The target was a bacterial virulence factor domain-containing protein.

Target sequence: MAVYQVLYWRDIPAQVRVFGGSSGGRRPLSRPMPDWFQQEIDRVAMRDGLTGTDAYLDEWQWSGKQEWPGEEEEVEAVAEAVLKQLEDGYDRG

Starting nanobody (VHH) sequence: QVQLVESGGGLVQAGGSLRLSCAASGFTSSGYDMAWFRRAPGKEREFVAAIRWSDGITYYTDSVKGRFTISRDHAKNTVSLQMNSLRPEDTAVYYCARGDLSGGYGLEDLYEYWGQGTRVTVSA

All structures and all changes in binding described here came from computation, and none was measured.

The first design carried D109F in CDR3 of the binder and was strongly disfavored by the calculation. D109 had formed a salt bridge with target R17 and a hydrogen bond to target W62. A phenylalanine side chain can make neither, which may explain the result, although the new complex could not be modelled reliably. The starting sequence remained the running best.

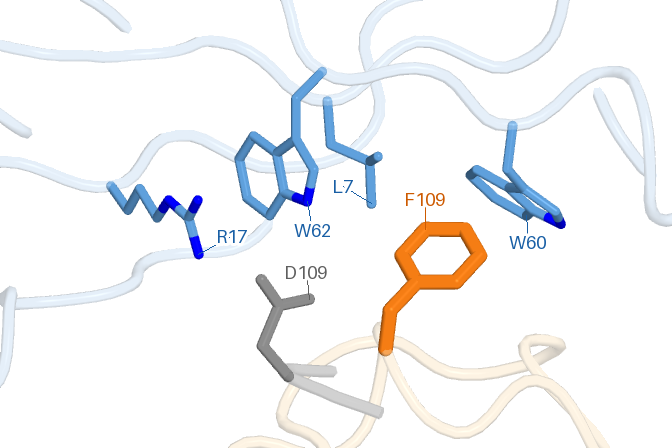
D109F near target L7, R17, W60 and W62, with the old side chain in gray, the new one in orange and target residues in blue. Only one of the repeated predictions is pictured each time, with dashes for its possible hydrogen bonds; a bond that most other predictions lack is treated as absent in the text.

E112D, also in CDR3, was neither favored nor disfavored. The glutamate had made no consistent contact with the target, and the shorter aspartate only grazed target R27. Elsewhere, the backbone of binder G103 lost its hydrogen bond to target Q38 at no evident cost. The replacement was not kept.

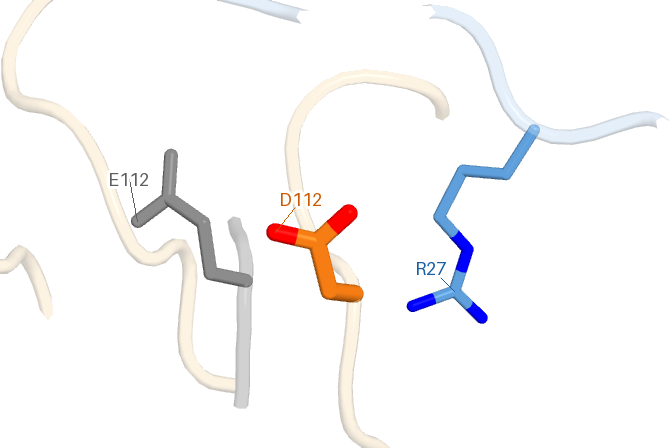
E112D beside target R27.

The calculation disfavored R52I in CDR2. R52 had formed a salt bridge with D42 on a target helix, and isoleucine has neither the charge nor the reach to do the same. Loss of this pairing was a likely cause, but no dependable binding mode emerged to confirm it. Arginine was retained.

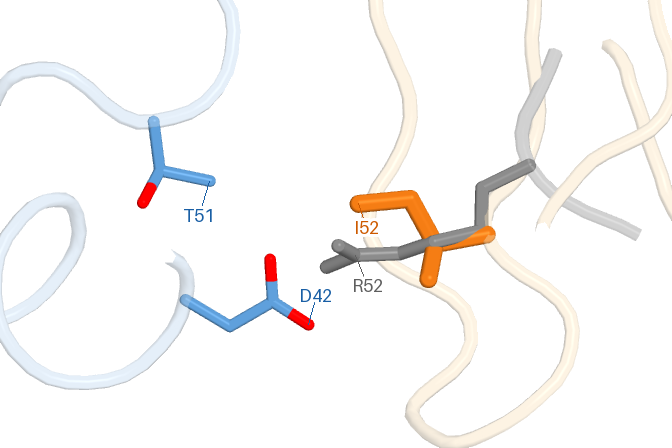
R52I with target D42 and T51.

L110W in CDR3 was disfavored relative to the running best. The leucine had rested against L7 and W62, both on target strands. Tryptophan is also hydrophobic, but its large, rigid ring may not have fitted the space beside them. Its placement was too uncertain to interpret, and the design was set aside.

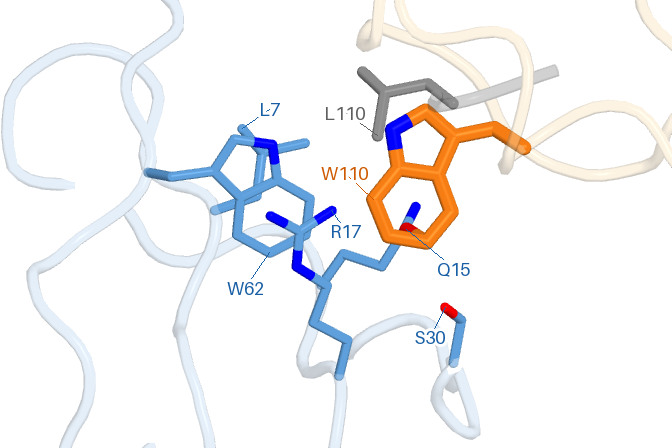
L110W among target L7, Q15, R17, S30 and W62.

The next design introduced L107I in CDR3, which the calculation disfavored. L107 had lain against target W60, whereas no trustworthy contacts could be assigned to the isoleucine. The two side chains have the same size and similar hydrophobicity, so shape probably mattered: isoleucine branches closer to the backbone, which can restrict a loop and alter how it meets an aromatic ring. The running best was unchanged.

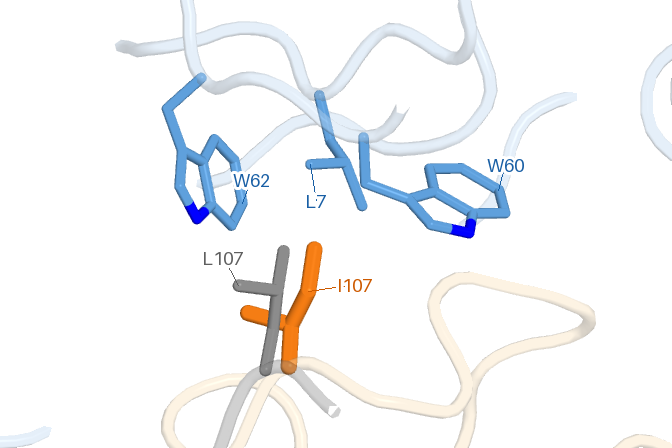
L107I with target L7, W60 and W62.

D109Q in CDR3 was strongly disfavored. Glutamine can still form hydrogen bonds, as the aspartate had with target W62, but it is longer and lacks the charge that paired with target R17. No reliable complex was obtained. Since a polar and an aromatic replacement had both fared badly, the position seemed to need the negative charge of aspartate, its short reach, or both. D109 stayed.

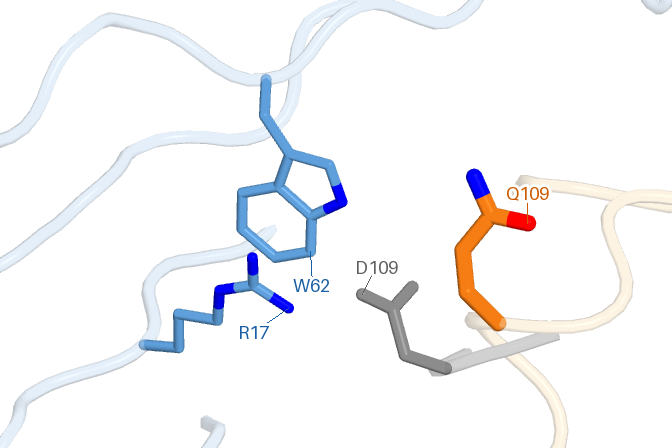
D109Q beside target R17 and W62.

The calculation strongly favored L110T in CDR3, and this design became the running best. Threonine packed against target L7 and W62 just as leucine had, so the contact changes lay elsewhere. Binder K65 gained a hydrogen bond to the backbone of target G52, binder L101 reached target R31, and the backbone of binder D109 formed a hydrogen bond to target R17. The bond from the binder G103 backbone to target Q38 was lost. Taken with L110W, this suggested that a smaller residue at position 110 let the surrounding loop settle better against the target strands.

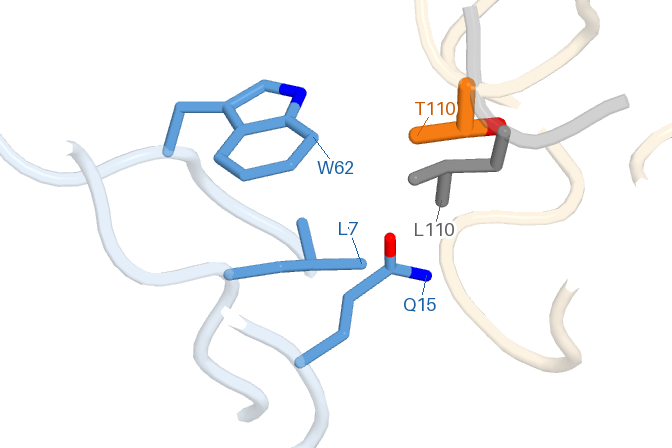
L110T with target L7, Q15 and W62.

On the L110T background, G103L in CDR3 was strongly disfavored and was not kept. The glycine had lightly touched target L7, Q15, Q38 and W60, whereas leucine packed against Q38 and W60 and hydrogen-bonded to both through its backbone. Binder I57 and Y59 also gained contacts with target T51 and G52, respectively. Against this, binder D62 and L101 lost their packing with target D54 and R31, and binder K65 lost its hydrogen bond to target G52. This exchange did not account for so large a penalty, and the loop may have depended on the flexibility of glycine.

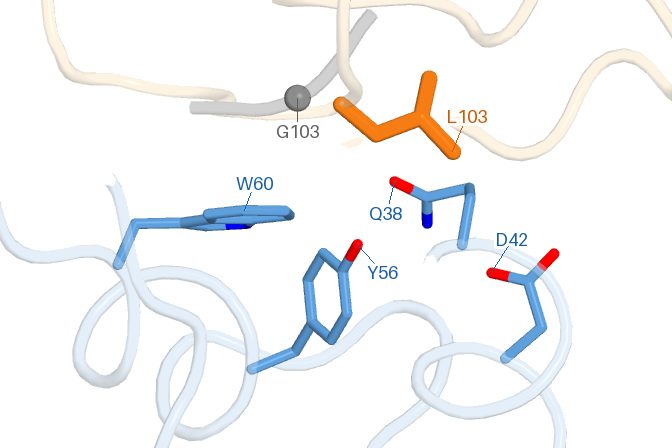
G103L among target Q38, D42, Y56 and W60.

S102L, at the neighboring CDR3 position, was essentially neutral in the calculation. In the running best, S102 hydrogen-bonded to target Q15 through its backbone, and leucine preserved that bond while adding packing against target Q38. A backbone bond needs no particular side chain, which could explain the tolerance. The extra packing brought no predicted benefit, and serine was retained.

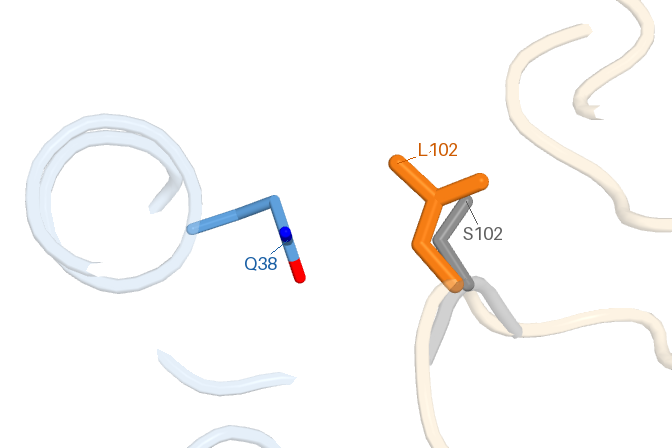
S102L beside target Q38.

The design bearing G103W in CDR3 was strongly disfavored. Tryptophan packed against target Q38 and W60, which glycine had only brushed, and binder Y59 gained contact with target G52. However, the hydrogen bonds from binder K65 to target G52 and from binder S102 to target Q15 disappeared, as did the packing of binder L101 against target R31. Both bulky residues tried here had added local contact yet fared much worse, consistent with a need for glycine's small size or backbone freedom. G103 was kept.

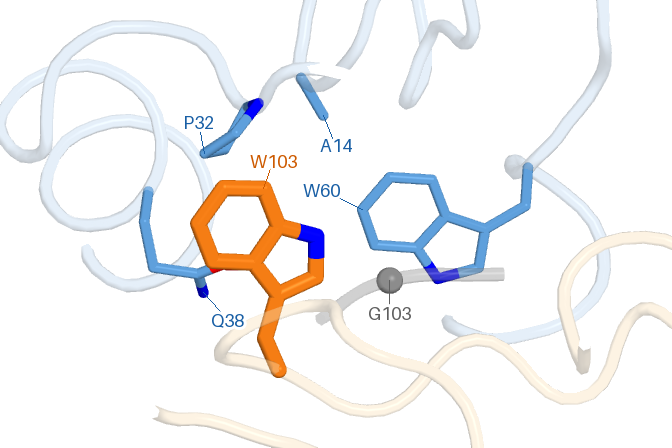
G103W with target A14, P32, Q38 and W60, the old binder superimposed on the new pose.

E112D, now combined with L110T, left the calculated outcome about the same. The glutamate had been in marginal contact with target R27, while the aspartate packed against it and formed a salt bridge. An ion pair at the edge of an interface may gain little once the cost of displacing water is paid, which would fit this result. The replacement was not carried forward.

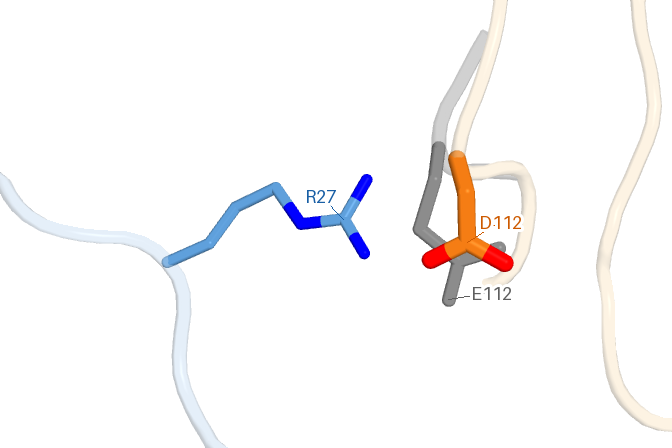
E112D next to target R27.

L107F in CDR3 was favored by the calculation and joined L110T in the running best. Leucine had packed against target W60, and phenylalanine reached both W60 and L7. The binder shifted on the target, so that Y32 in CDR1 hydrogen-bonded to target D35 and packed against target Q38, while binder Y59 met target G52. Binder D62 and L101 gave up their packing with target D54 and R31, and binder K65 its hydrogen bond to target G52. A flat aromatic ring probably covered this hydrophobic patch better than either leucine or isoleucine.

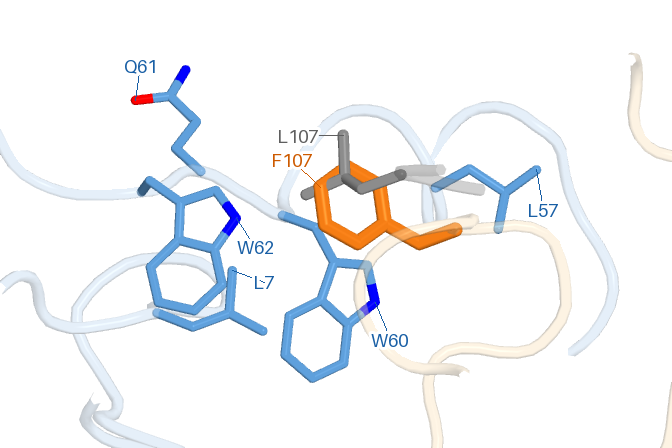
L107F among target L7, L57, W60, Q61 and W62.

Against this running best, the calculation strongly disfavored E112L in CDR3. E112 had only skimmed target Q15, and the leucine design gave no credible binding mode, so the contacts did not explain the result. Because aspartate had been tolerated in earlier backgrounds, an acidic or at least polar residue may have been needed to support the loop or complement nearby positive charge. Glutamate stayed.

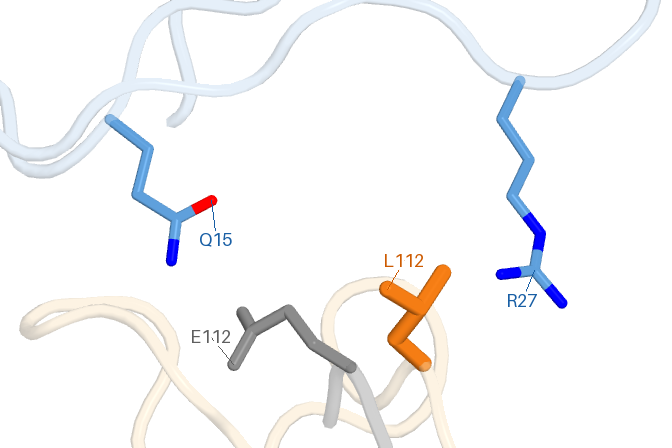
E112L with target Q15 and R27.

L101H in CDR3 was strongly disfavored. The leucine had nestled against target Q15, S30 and P32, but the histidine design could not be placed with confidence. A flat, more polar imidazole was plausibly a poor substitute for an aliphatic side chain against the proline ring and the adjoining strand surface. The running best kept L101.

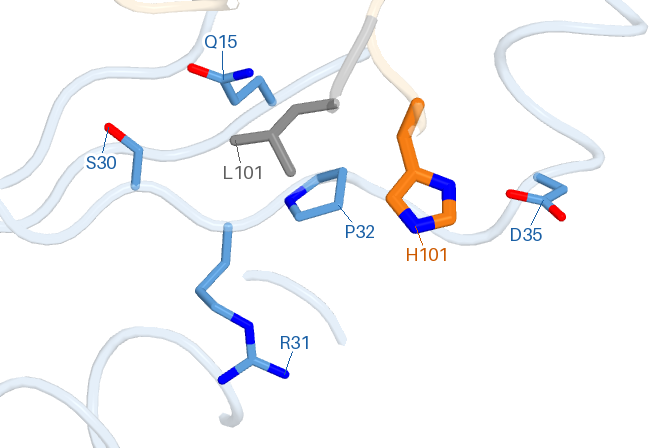
L101H among target Q15, S30, R31, P32 and D35.

With G106I in CDR3, the design was strongly disfavored by the calculation. Isoleucine turned a glancing contact with target L57 into firm packing, and the binder moved. Binder K65 gained a salt bridge with target D54, and binder Y105 and F107 gained packing with target L57 and W62, respectively. Meanwhile, binder Y32 lost its contacts with target D35 and Q38, and the binder G103 backbone lost a hydrogen bond to target Y56. The added side chain may have forced the loop out of a better arrangement, and it was not kept.

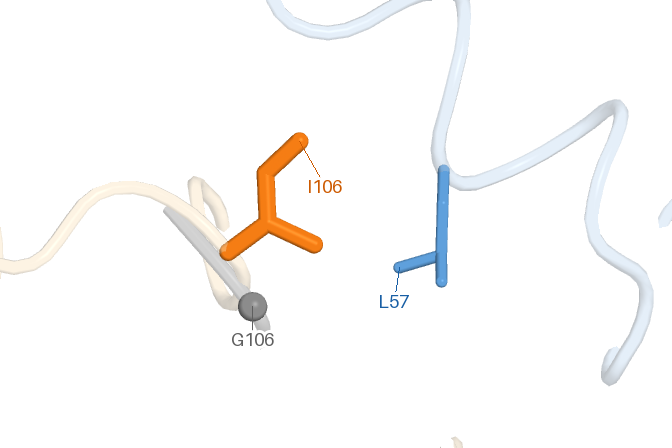
G106I beside target L57, with the old binder overlaid on the new pose.

The calculation strongly disfavored G104L in CDR3. Like the glycine, leucine made only slight contact with target Y56, L57 and W60. The binder nevertheless shifted, pairing its K65 with target D54 and bringing its Y105 onto target L7 and W60. Binder Y32 again parted from target D35 and Q38, and binder L101 from target S30. Leucine appeared to rearrange the interface without contributing packing of its own, and glycine was retained.

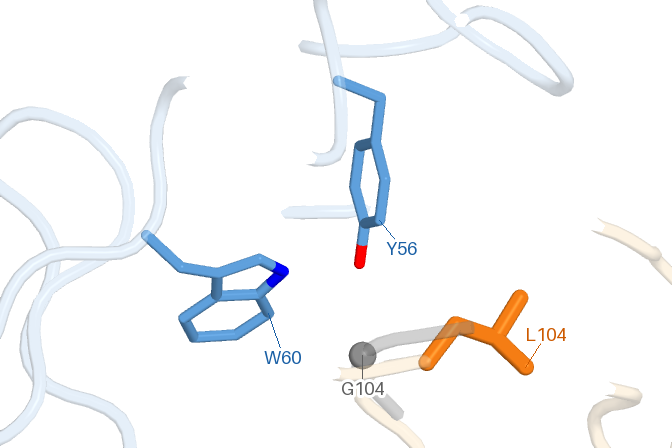
G104L with target Y56 and W60.

I57Q in CDR2 was strongly disfavored and was not adopted. In the running best, I57 had made only faint contact with target T51, and the glutamine design yielded no reliable complex. So slight a contact did not explain the size of the effect. The branched, hydrophobic isoleucine may instead have helped to shape the binder segment that presents R52 and Y59.

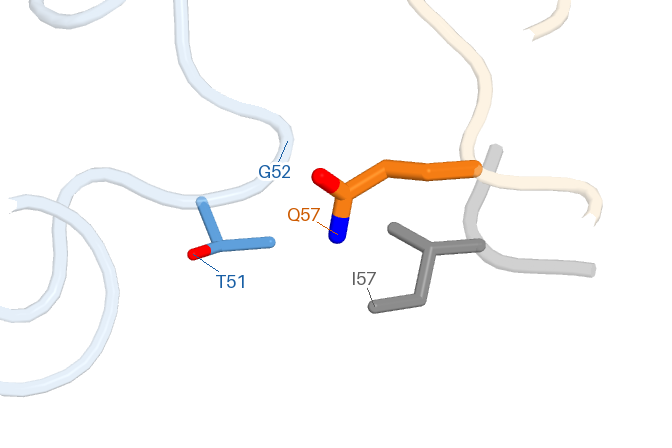
I57Q beside target T51 and G52.

The best design overall carried L110T and L107F. It was strongly favored by the calculation over the starting nanobody, and its interface was predicted with moderate confidence.

Final sequence: QVQLVESGGGLVQAGGSLRLSCAASGFTSSGYDMAWFRRAPGKEREFVAAIRWSDGITYYTDSVKGRFTISRDHAKNTVSLQMNSLRPEDTAVYYCARGDLSGGYGFEDTYEYWGQGTRVTVSA

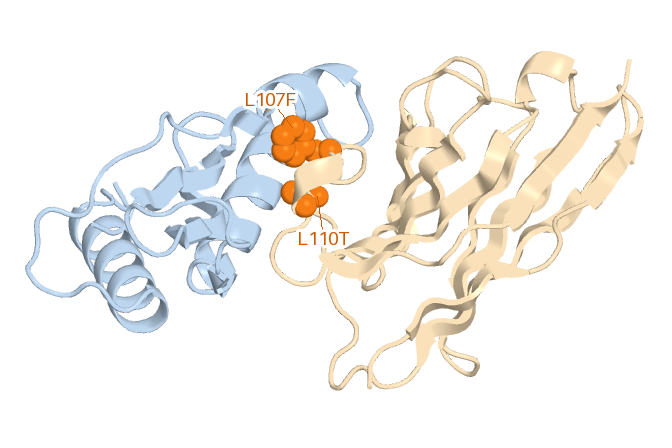
The whole final complex, with the target in pale blue, the binder in pale orange and the side chains introduced by L107F and L110T as orange spheres.

Overall, the predictions favored a binder whose CDR3 covered the hydrophobic surface formed by target L7, W60 and W62 with side chains of well-matched size. This meant an aromatic phenylalanine at binder position 107 rather than leucine or isoleucine, and a small threonine at 110 rather than leucine or tryptophan. Aliphatic leucine was preferred to histidine at 101, against target Q15, S30 and P32. The predictions also favored keeping charge at binder R52, which paired with target D42, and at binder D109, which initially paired with target R17 and still hydrogen-bonded to target W62 in the final model. Binder tyrosines completed the modelled interface, although they were never varied: Y32 met target D35 and Q38, Y59 met the target T51–T53 loop and L57, and Y105 met target Y56.

The predictions argued against bulky replacements for binder G103, G104 and G106, even where these added contacts, and against leucine at 112 or glutamine at 57, although the original residues there scarcely reached the target. Extra packing at binder position 102 and an extra salt bridge at 112 offered no predicted advantage. What the calculation favored was refining the fit at 107 and 110 while leaving the charged anchors and the loop glycines intact.